# Reading a Lysine-Rich Site: Single Mutations in a Nanobody Interface

The most distinctive residue at this binding site is an aspartate. It is the only acidic side chain in a patch that also holds several lysines, along with small and polar residues. A binder here must satisfy one negative charge while living among positive ones.

The target is the von Hippel-Lindau disease tumour suppressor beta domain-containing protein from Nitrospirillum; the sequence may be one domain of it.

Target sequence: MKYQVLRRSIMRKFAFFCALAFPLLSASYASAQQCDNQQEPSPQTRVKSGLSLQNTTNSQINVLWAGFDGVLTHYTTLQPKQTADFVTYVGHIWYLEAFTPSGAVCLGPIRPVQASACKMKISLQGGDFAYEQQGCQVE

The binder is a nanobody, a single antibody domain that makes contact mainly through three loops, CDR1 to CDR3.

Starting binder sequence: QVQLVESGGGLVQPGGSLRLSCAASRSISGFLLTGWYRQAPGKERESVASHWLGDIINYADSVKGRFTISRDNAKNTVYLQMNSLKPEDTAVYYCTTAAGDEESQSWGQGTQVTVSS

The predicted pose of the binder on its target:
């Protein structure tokens, strides 16, 4: 499952030995975890946008907003198969969190990038979030 | 504040069609969001169709391919065309809008749709 790949971009100190190391995928990855409570703050922009989320999973999904202080605030919970629409702002930072039988999973940051909507269709594959999107930046 | 009035609900047999209308009290041209939600007895309200600025449209999986959201700006009216109706589509349907110059979504009072033989 390839969506785990999204999380490795946090600060990497690189030695100049990079030419050899090809971790053969097994990687290394940390196991899935719930979202960290402290994140990059949402900017105080005034350009309105939308967040349109479709939960195609059989799990509840918590929708979390990174506040102006960077603290994740629970906004709502999407029930299994629920679609919901929220007015937000371009550049505001959102996270999705689920607690599945295989553990907690987190997806984000999610940012609407246009003055219309960030549309996401969300699934779970192999115990991790998978998604399709339009109008979003997801890392 | 925008006032919204839904109409077009009723009783229809499975496989039938209905078109819901939502008349807005002001121009809806350029609104950030126009959309339809529904609430069945004992269930939470859910999004059925949403139409965002820039023609970004989202449908619930359960209605995709059967329902179509549209609008007529000259009449300040939003529509939901519902085809191939099923008993599980039975619900009160609510229109919603969000204008870019207002702080909150507006909601109508709802119209009942009943799909039953």
């Amino acid at each position: 499952m390839k969506y785990q790949v999204l999380r490795r971009s946090i600060m990497r100190k690189f030695a100049f030995f990079c030419a050899l190391a090809f971790p053969l995928l097994s990687a290394s990855y940390a196991s899935a975890q719930q979202c960290d409570n402290q994140q990059e703050p949402s900017p105080q922009t005034r350009v309105k946008s939308g967040l349109s989320l479709q939960n195609t999973t059989n799990s509840q999904i918590n929708v979390l907003w990174a506040g102006f202080d960077g603290v994740l605030t629970h906004y709502t919970t999407l029930q299994p198969k629920q679609t919901a629409d929220f007015v937000t702002y371009v550049g505001h930072i959102w996270y999705l969190e689920a607690f599945t039988p295989s553990g907690a999973v987190c997806l984000g940051p999610i940012r609407p990038v246009q003055a219309s909507a960030c549309k996401m269709k969300i699934s779970l594959q192999g115990g991790d979030f998978a998604y399709e999107q339009q109008g979003c930046q997801v890392e | 504040q925008v006032q919204l009035v839904e109409s077009g609900g009723g009783l229809v047999q499975p496989g039938g069609s209905l078109r819901l209308s939502c008349a807005a009290s002001r121009s809806i041209s350029g609104f950030l969001l126009t959309g339809w939600y529904r609430q069945a007895p004992g269930k939470e309200r859910e999004s059925v169709a949403s139409h965002w600025l820039g023609d970004i449209i989202n449908y619930a999986d359960s209605v995709k391919g059967r329902f179509t959201i549209s609008r007529d700006n000259a009449k300040n009216t939003v529509y939901l065309q519902m085809n191939s109706l099923k008993p599980e589509d039975t619900a009160v349907y609510y229109c919603t809008t969000a204008a870019g110059d207002e702080e909150s979504q507006s909601w109508g009072q709802g119209t009942q749709v009943t799909v039953s033989s």

Residues are numbered sequentially along each chain, not by an antibody scheme. The aspartate is the target's D85; the lysines include K48, K119 and K121. In the starting model, the binder's Y37, S47, S50 and W52 gather around D85, CDR2 runs on towards K119, and CDR3 lies near K48. Every structure and every binding effect described here is computed, not measured at the bench.

Each variant below is compared with the working design, the best version so far. A mutation is carried forward only when it is predicted to improve on that design.

## S50->I

S50 sits in CDR2 and hydrogen-bonds to the target's D85. The mutation replaces a small polar side chain with a larger, greasy one.

In silico, the S50->I variant's affinity is on par with the working design, so S50 stays. I50 rests against D85 instead of hydrogen-bonding to it, while the binder's W52 and N58 both gain hydrogen bonds to D85. S47 gives up its backbone pairing with T83 and shifts its contact to D85. The new polar contacts probably compensate for the lost one.

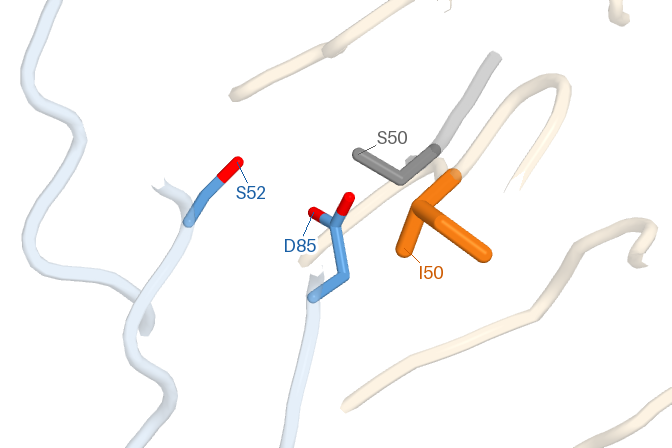
S50->I in close-up, with the old side chain in gray, the new one in orange and the target's S52 and D85 in blue. Here and below, any dashes link polar atoms that lie close in one sampled model; the text counts only contacts that most of the models share.

## G100->Y

G100 lies in CDR3. Having no side chain, it makes only marginal contact with the target's K48. Tyrosine brings an aromatic ring and a hydroxyl group.

Following G100->Y, this binder is predicted to bind the target more tightly, and Y100 joins the working design. The new side chain lies against K48 and hydrogen-bonds to the backbone of A115. A likely reason is that tyrosine offers both a broad surface for the lysine chain and a polar group, where glycine offers neither.

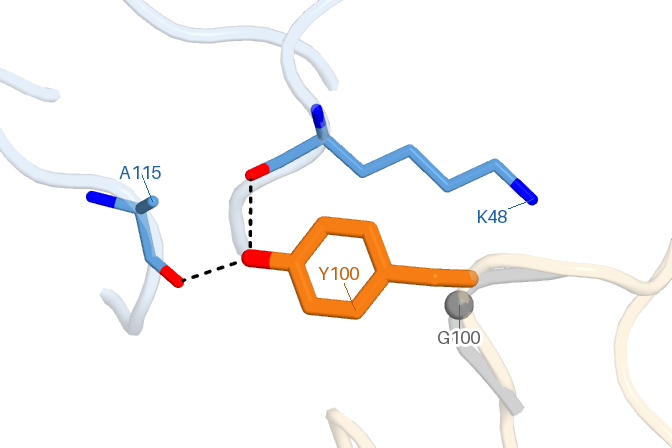
G100->Y in close-up, with the target's K48 and A115.

## E102->Y

E102, also in CDR3, reaches K48 through a backbone hydrogen bond. The mutation leaves the backbone in place but exchanges an acidic side chain for an aromatic one.

Once E102->Y is made, the modelled interaction with the target is undermined, and E102 is kept. The listed contact does not explain this, since Y102 makes the same backbone hydrogen bond to K48. One possible reason is charge: glutamate's negative charge suits a neighbourhood containing a lysine, and tyrosine lacks it.

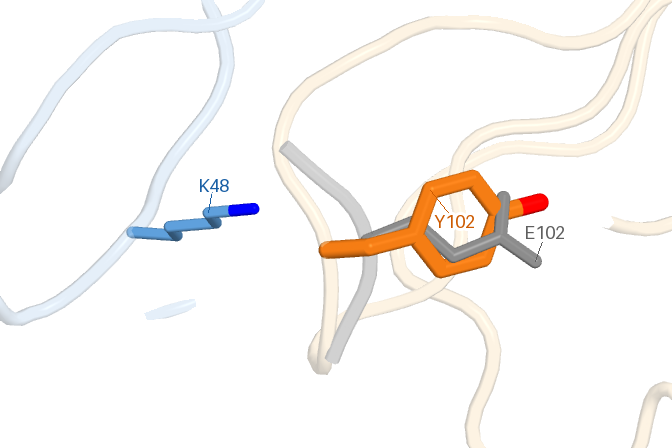
E102->Y in close-up, with the target's K48.

## Y59->F

Y59 is at the far end of CDR2, where it just grazes the target's Q54 and T83. Phenylalanine keeps the ring and removes the hydroxyl.

For the binder in complex with the target, Y59->F is predicted to be an affinity-neutral change, and Y59 remains. F59 grazes the same two residues. The hydroxyl apparently contributes little here, as expected if it has no firm partner on the target.

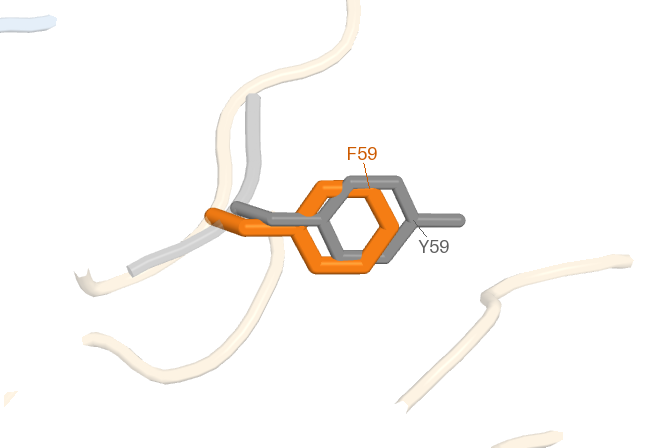
Y59->F in close-up, with no target residue near enough to be drawn.

## L32->W

L32 is the CDR1 contact. It nestles against the target's S49, V87 and S116, a mostly small-sided group. Tryptophan is also hydrophobic, but much larger.

With L32->W, binding to the target drops sharply, per the model, so L32 stays. The variant has no reliable predicted placement on the target, and its contacts cannot be read. The likely problem is size: the space that holds a leucine may not accept a double ring.

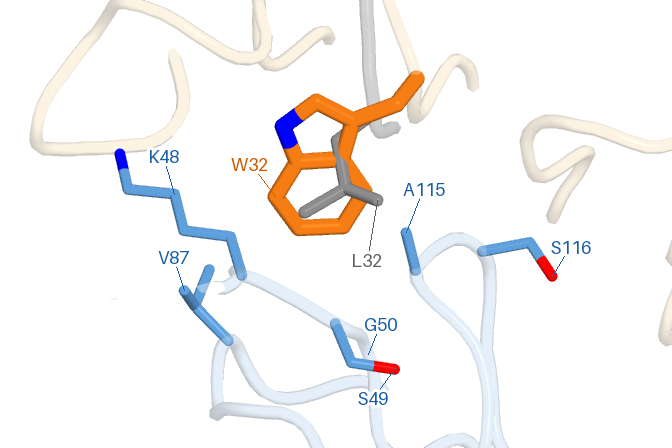
L32->W in close-up, with the target's K48, S49, G50, V87, A115 and S116.

## W52->R

W52, in CDR2, touches G50, S52, D85 and A117 of the target, more residues than any other binder side chain in the starting model. Arginine is long and positively charged, and could in principle pair with D85.

For W52->R, predicted binding to the target is far lower, and W52 is retained. Again the model finds no dependable pose. An attractive charge near D85 evidently does not make up for the lost aromatic surface, and the nearby lysines probably make another positive charge unwelcome.

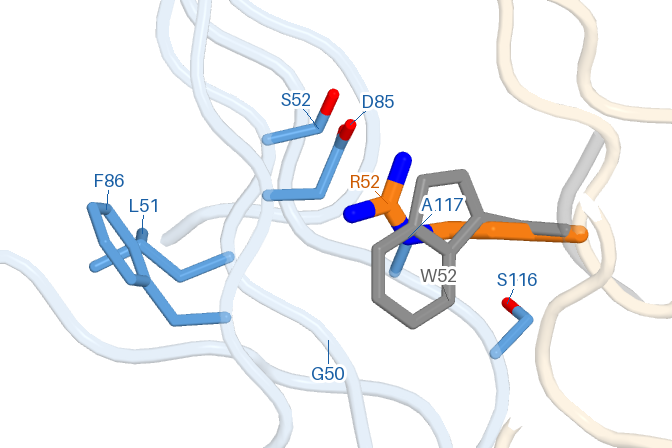
W52->R laid onto the earlier design's pose, with the target's G50, L51, S52, D85, F86, S116 and A117.

## I57->D

I57 is a CDR2 residue whose backbone hydrogen-bonds to the target's K119. Aspartate places a negative charge close to that lysine.

In silico, the I57->D variant's affinity declines relative to the working design, which keeps I57. D57 itself holds no steady contact with the target. Its neighbour D55 forms a salt bridge with K119, and N58 hydrogen-bonds to the same lysine, but W52 loses S52, L53 loses S116 and I56 loses A117. The new charge pairing probably costs more in surrounding contacts than it returns.

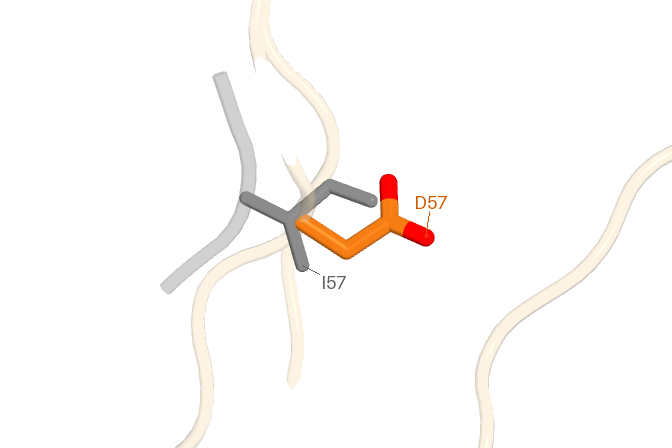
I57->D in close-up, with no target residue near enough to be drawn.

## N58->Q

N58, in CDR2, hydrogen-bonds to the target's S52 and lies against K119. Glutamine carries the same amide group on a side chain one carbon longer.

Following N58->Q, this binder is expected to bind the target more tightly, and Q58 enters the working design alongside Y100. Q58 hydrogen-bonds to both the side chain and the backbone of S52, and touches T83 as well as K119. Next to it, Y59 gains a backbone hydrogen bond to Q54. The extra length probably lets the same chemistry reach more partners.

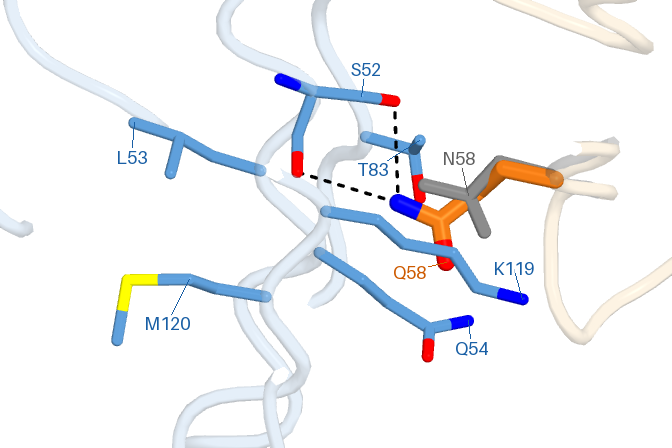
N58->Q in close-up, with the target's S52, L53, Q54, T83, K119 and M120.

## S50->G

This variant returns to S50, which still hydrogen-bonds to D85. Glycine removes the side chain altogether.

Once S50->G is made, the interaction with the target is severely weakened, according to the model, and S50 stays. G50 has only slight contact with D85. Nearby, W52 no longer touches S52, Q58 loses its hydrogen bond to the S52 backbone, and Y59 loses its bond to Q54. Isoleucine at this position, tried in an earlier background, could still lie against D85; glycine has no side chain with which to do so, which may be why it fares so differently.

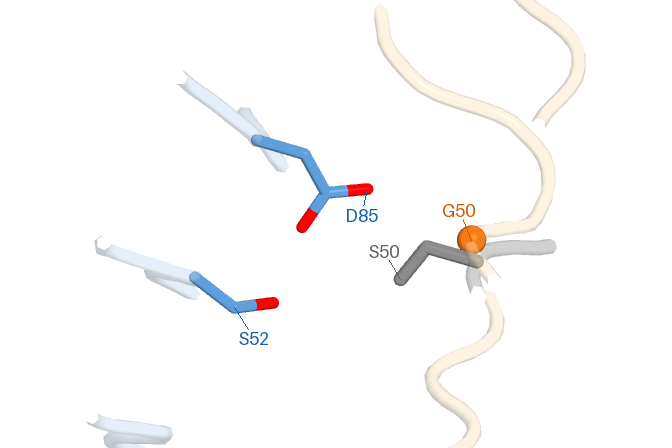
S50->G in close-up, with the target's S52 and D85.

## A99->S

A99, in CDR3, hydrogen-bonds to K48 through its backbone. Serine is only slightly larger and adds a hydroxyl.

For the binder in complex with the target, A99->S is predicted to be an affinity-neutral change, so A99 remains. S99 keeps the backbone bond, and its hydroxyl finds no partner on the target. A small side chain that faces no contact probably has little to change.

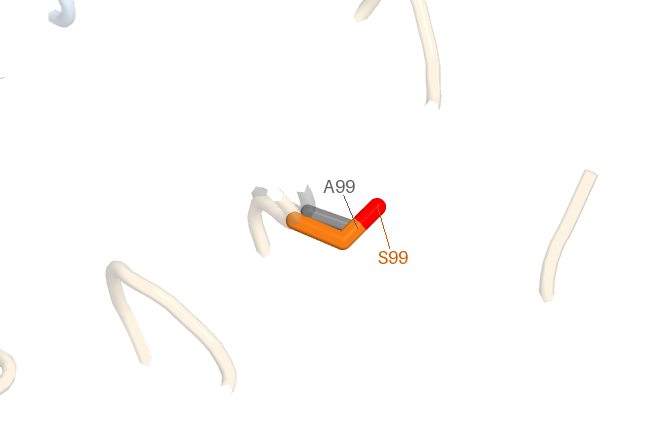
A99->S in close-up, with no target residue near enough to be drawn.

## Y59->F, with Q58 in place

The same mutation is now made in a different setting: Y59 has a backbone hydrogen bond to the target's Q54 that it lacked before.

Binding to the target holds steady, per the model, and Y59 is kept. F59 makes the same backbone bond to Q54. Since the contact does not involve the side chain, losing the hydroxyl would be expected to matter little.

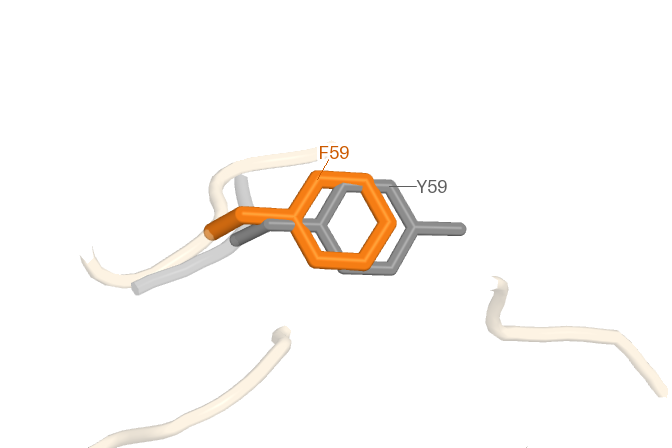
Y59->F in close-up beside Q58, with no target residue near enough to be drawn.

## Y59->P

The backbone bond from Y59 to Q54 is again at stake. Proline's side chain loops back onto its own backbone, making it the most restricted of the residues.

For Y59->P, predicted binding to the target is far lower, and Y59 stays. The variant has no trustworthy pose. Phenylalanine is tolerated here, so the tyrosine hydroxyl is not the issue; more likely, proline disturbs the backbone that makes the contact.

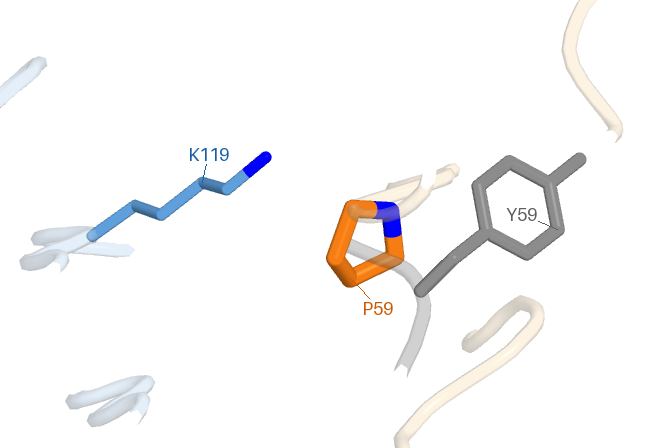
Y59->P in close-up, with the target's K119.

## I57->V

I57 still offers its backbone to K119. Valine is a slightly shorter hydrophobic residue.

In silico, the I57->V variant's affinity is on par with the working design, and I57 remains. V57 keeps the backbone hydrogen bond to K119. The two side chains are alike in character, unlike the charged aspartate tried earlier, which probably explains the tolerance.

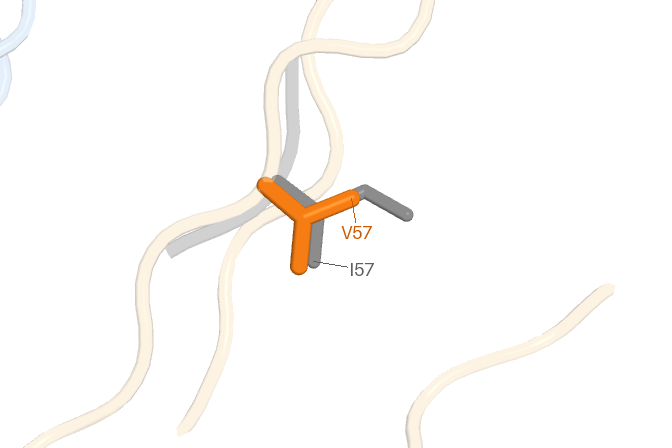
I57->V in close-up, with no target residue near enough to be drawn.

## Q58->Y

Q58 holds S52 by side chain and backbone, and lies against T83 and K119. Tyrosine is bulkier and exchanges the amide for a ring with a hydroxyl.

Following Q58->Y, this binder is predicted to bind the target much less tightly, so Q58 is kept. Y58 touches S52, A117 and K119 and hydrogen-bonds to the backbone of A117, but both bonds to S52 are gone. Around it, W52 loses S52, L53 loses S116 and I56 loses A117. The bulky ring probably displaces neighbours that the slimmer amide leaves alone.

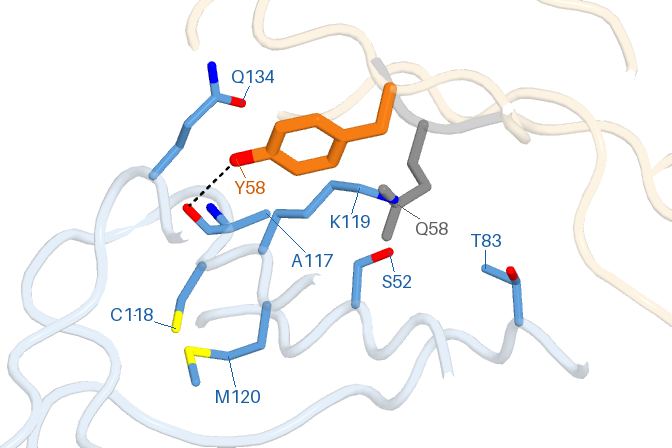
Q58->Y in close-up, with the target's S52, T83, A117, C118, K119, M120 and Q134.

## L53->S

L53, in CDR2, rests against the target's S116. Serine is smaller and polar, so the mutation gives up hydrophobic surface.

Once L53->S is made, the interaction with the target is strengthened, in the model's estimate, and S53 joins Y100 and Q58 in the working design. S53 still touches S116, so the contact list does not account for the gain. Perhaps a small polar residue simply suits a serine neighbour better than a greasy one.

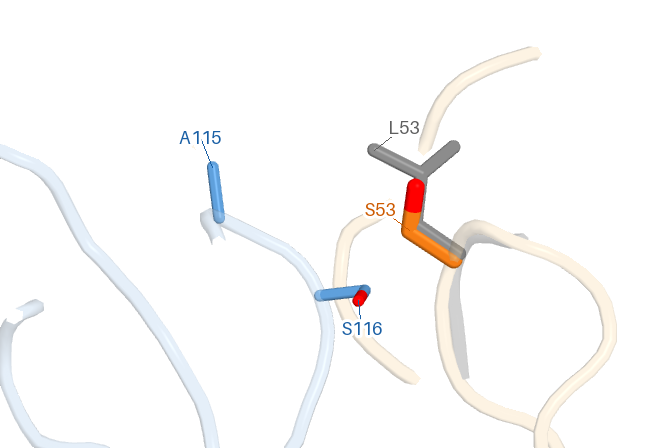
L53->S in close-up, with the target's A115 and S116.

## W52->F

W52 still spans G50, S52, D85 and A117. Phenylalanine stays aromatic but has one ring instead of two.

For the binder in complex with the target, W52->F is predicted to be an affinity-reducing change, and W52 stays. F52 touches the same four residues, though S53 loses its contact with S116. The smaller ring probably covers the site less fully.

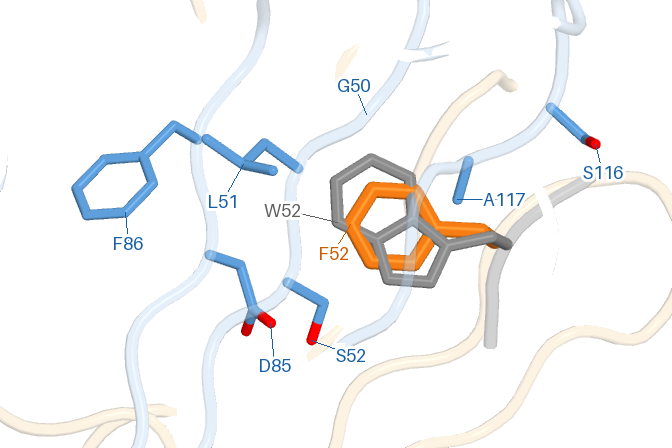
W52->F in close-up, with the target's G50, L51, S52, D85, F86, S116 and A117.

## The Resulting Design

The best design carries three mutations from the start: L53->S, N58->Q and G100->Y. Its predicted affinity is far better than that of the starting binder, and its modelled interface is confident. Whether it binds in reality is unknown.

Final binder sequence: QVQLVESGGGLVQPGGSLRLSCAASRSISGFLLTGWYRQAPGKERESVASHWSGDIIQYADSVKGRFTISRDNAKNTVYLQMNSLKPEDTAVYYCTTAAYDEESQSWGQGTQVTVSS

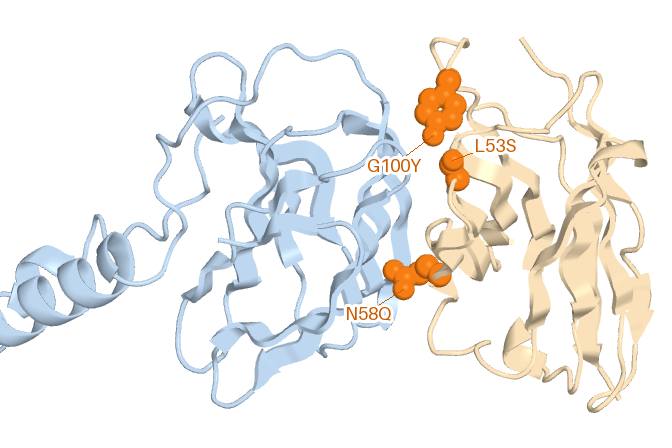
The whole final complex, with the target in pale blue, the binder in pale orange, and the side chains that differ from the start as orange spheres.

## What This Target Wants from a Binder

The predictions favor a large aromatic anchor at position 52, across G50, S52, D85 and A117. Tryptophan does best there; phenylalanine falls short, and arginine fares far worse.

Beside it, position 50 needs a side chain that can engage D85. Serine and isoleucine perform alike, though isoleucine was tried only in the starting design; glycine is to be avoided. Position 58 favors a long, slim amide: glutamine improves on asparagine, while tyrosine is too disruptive. Position 53 favors small and polar serine over leucine, for reasons the contacts leave open.

At positions 57 and 59 the backbone makes the contact. Isoleucine or valine suits 57, and aspartate does not, despite the lysine nearby. Tyrosine or phenylalanine suits 59, and proline should be avoided.

In CDR3, tyrosine at 100 is favored over glycine for its contacts with K48 and A115. Glutamate at 102 is favored over tyrosine, perhaps for its charge, while 99 accepts alanine or serine. In CDR1, leucine at 32 fits and tryptophan appears too large.

The broader lesson is that opposite charges alone do not secure a gain here. The predictions favor side chains that fit their space, reach a polar partner, and leave the neighbouring contacts intact.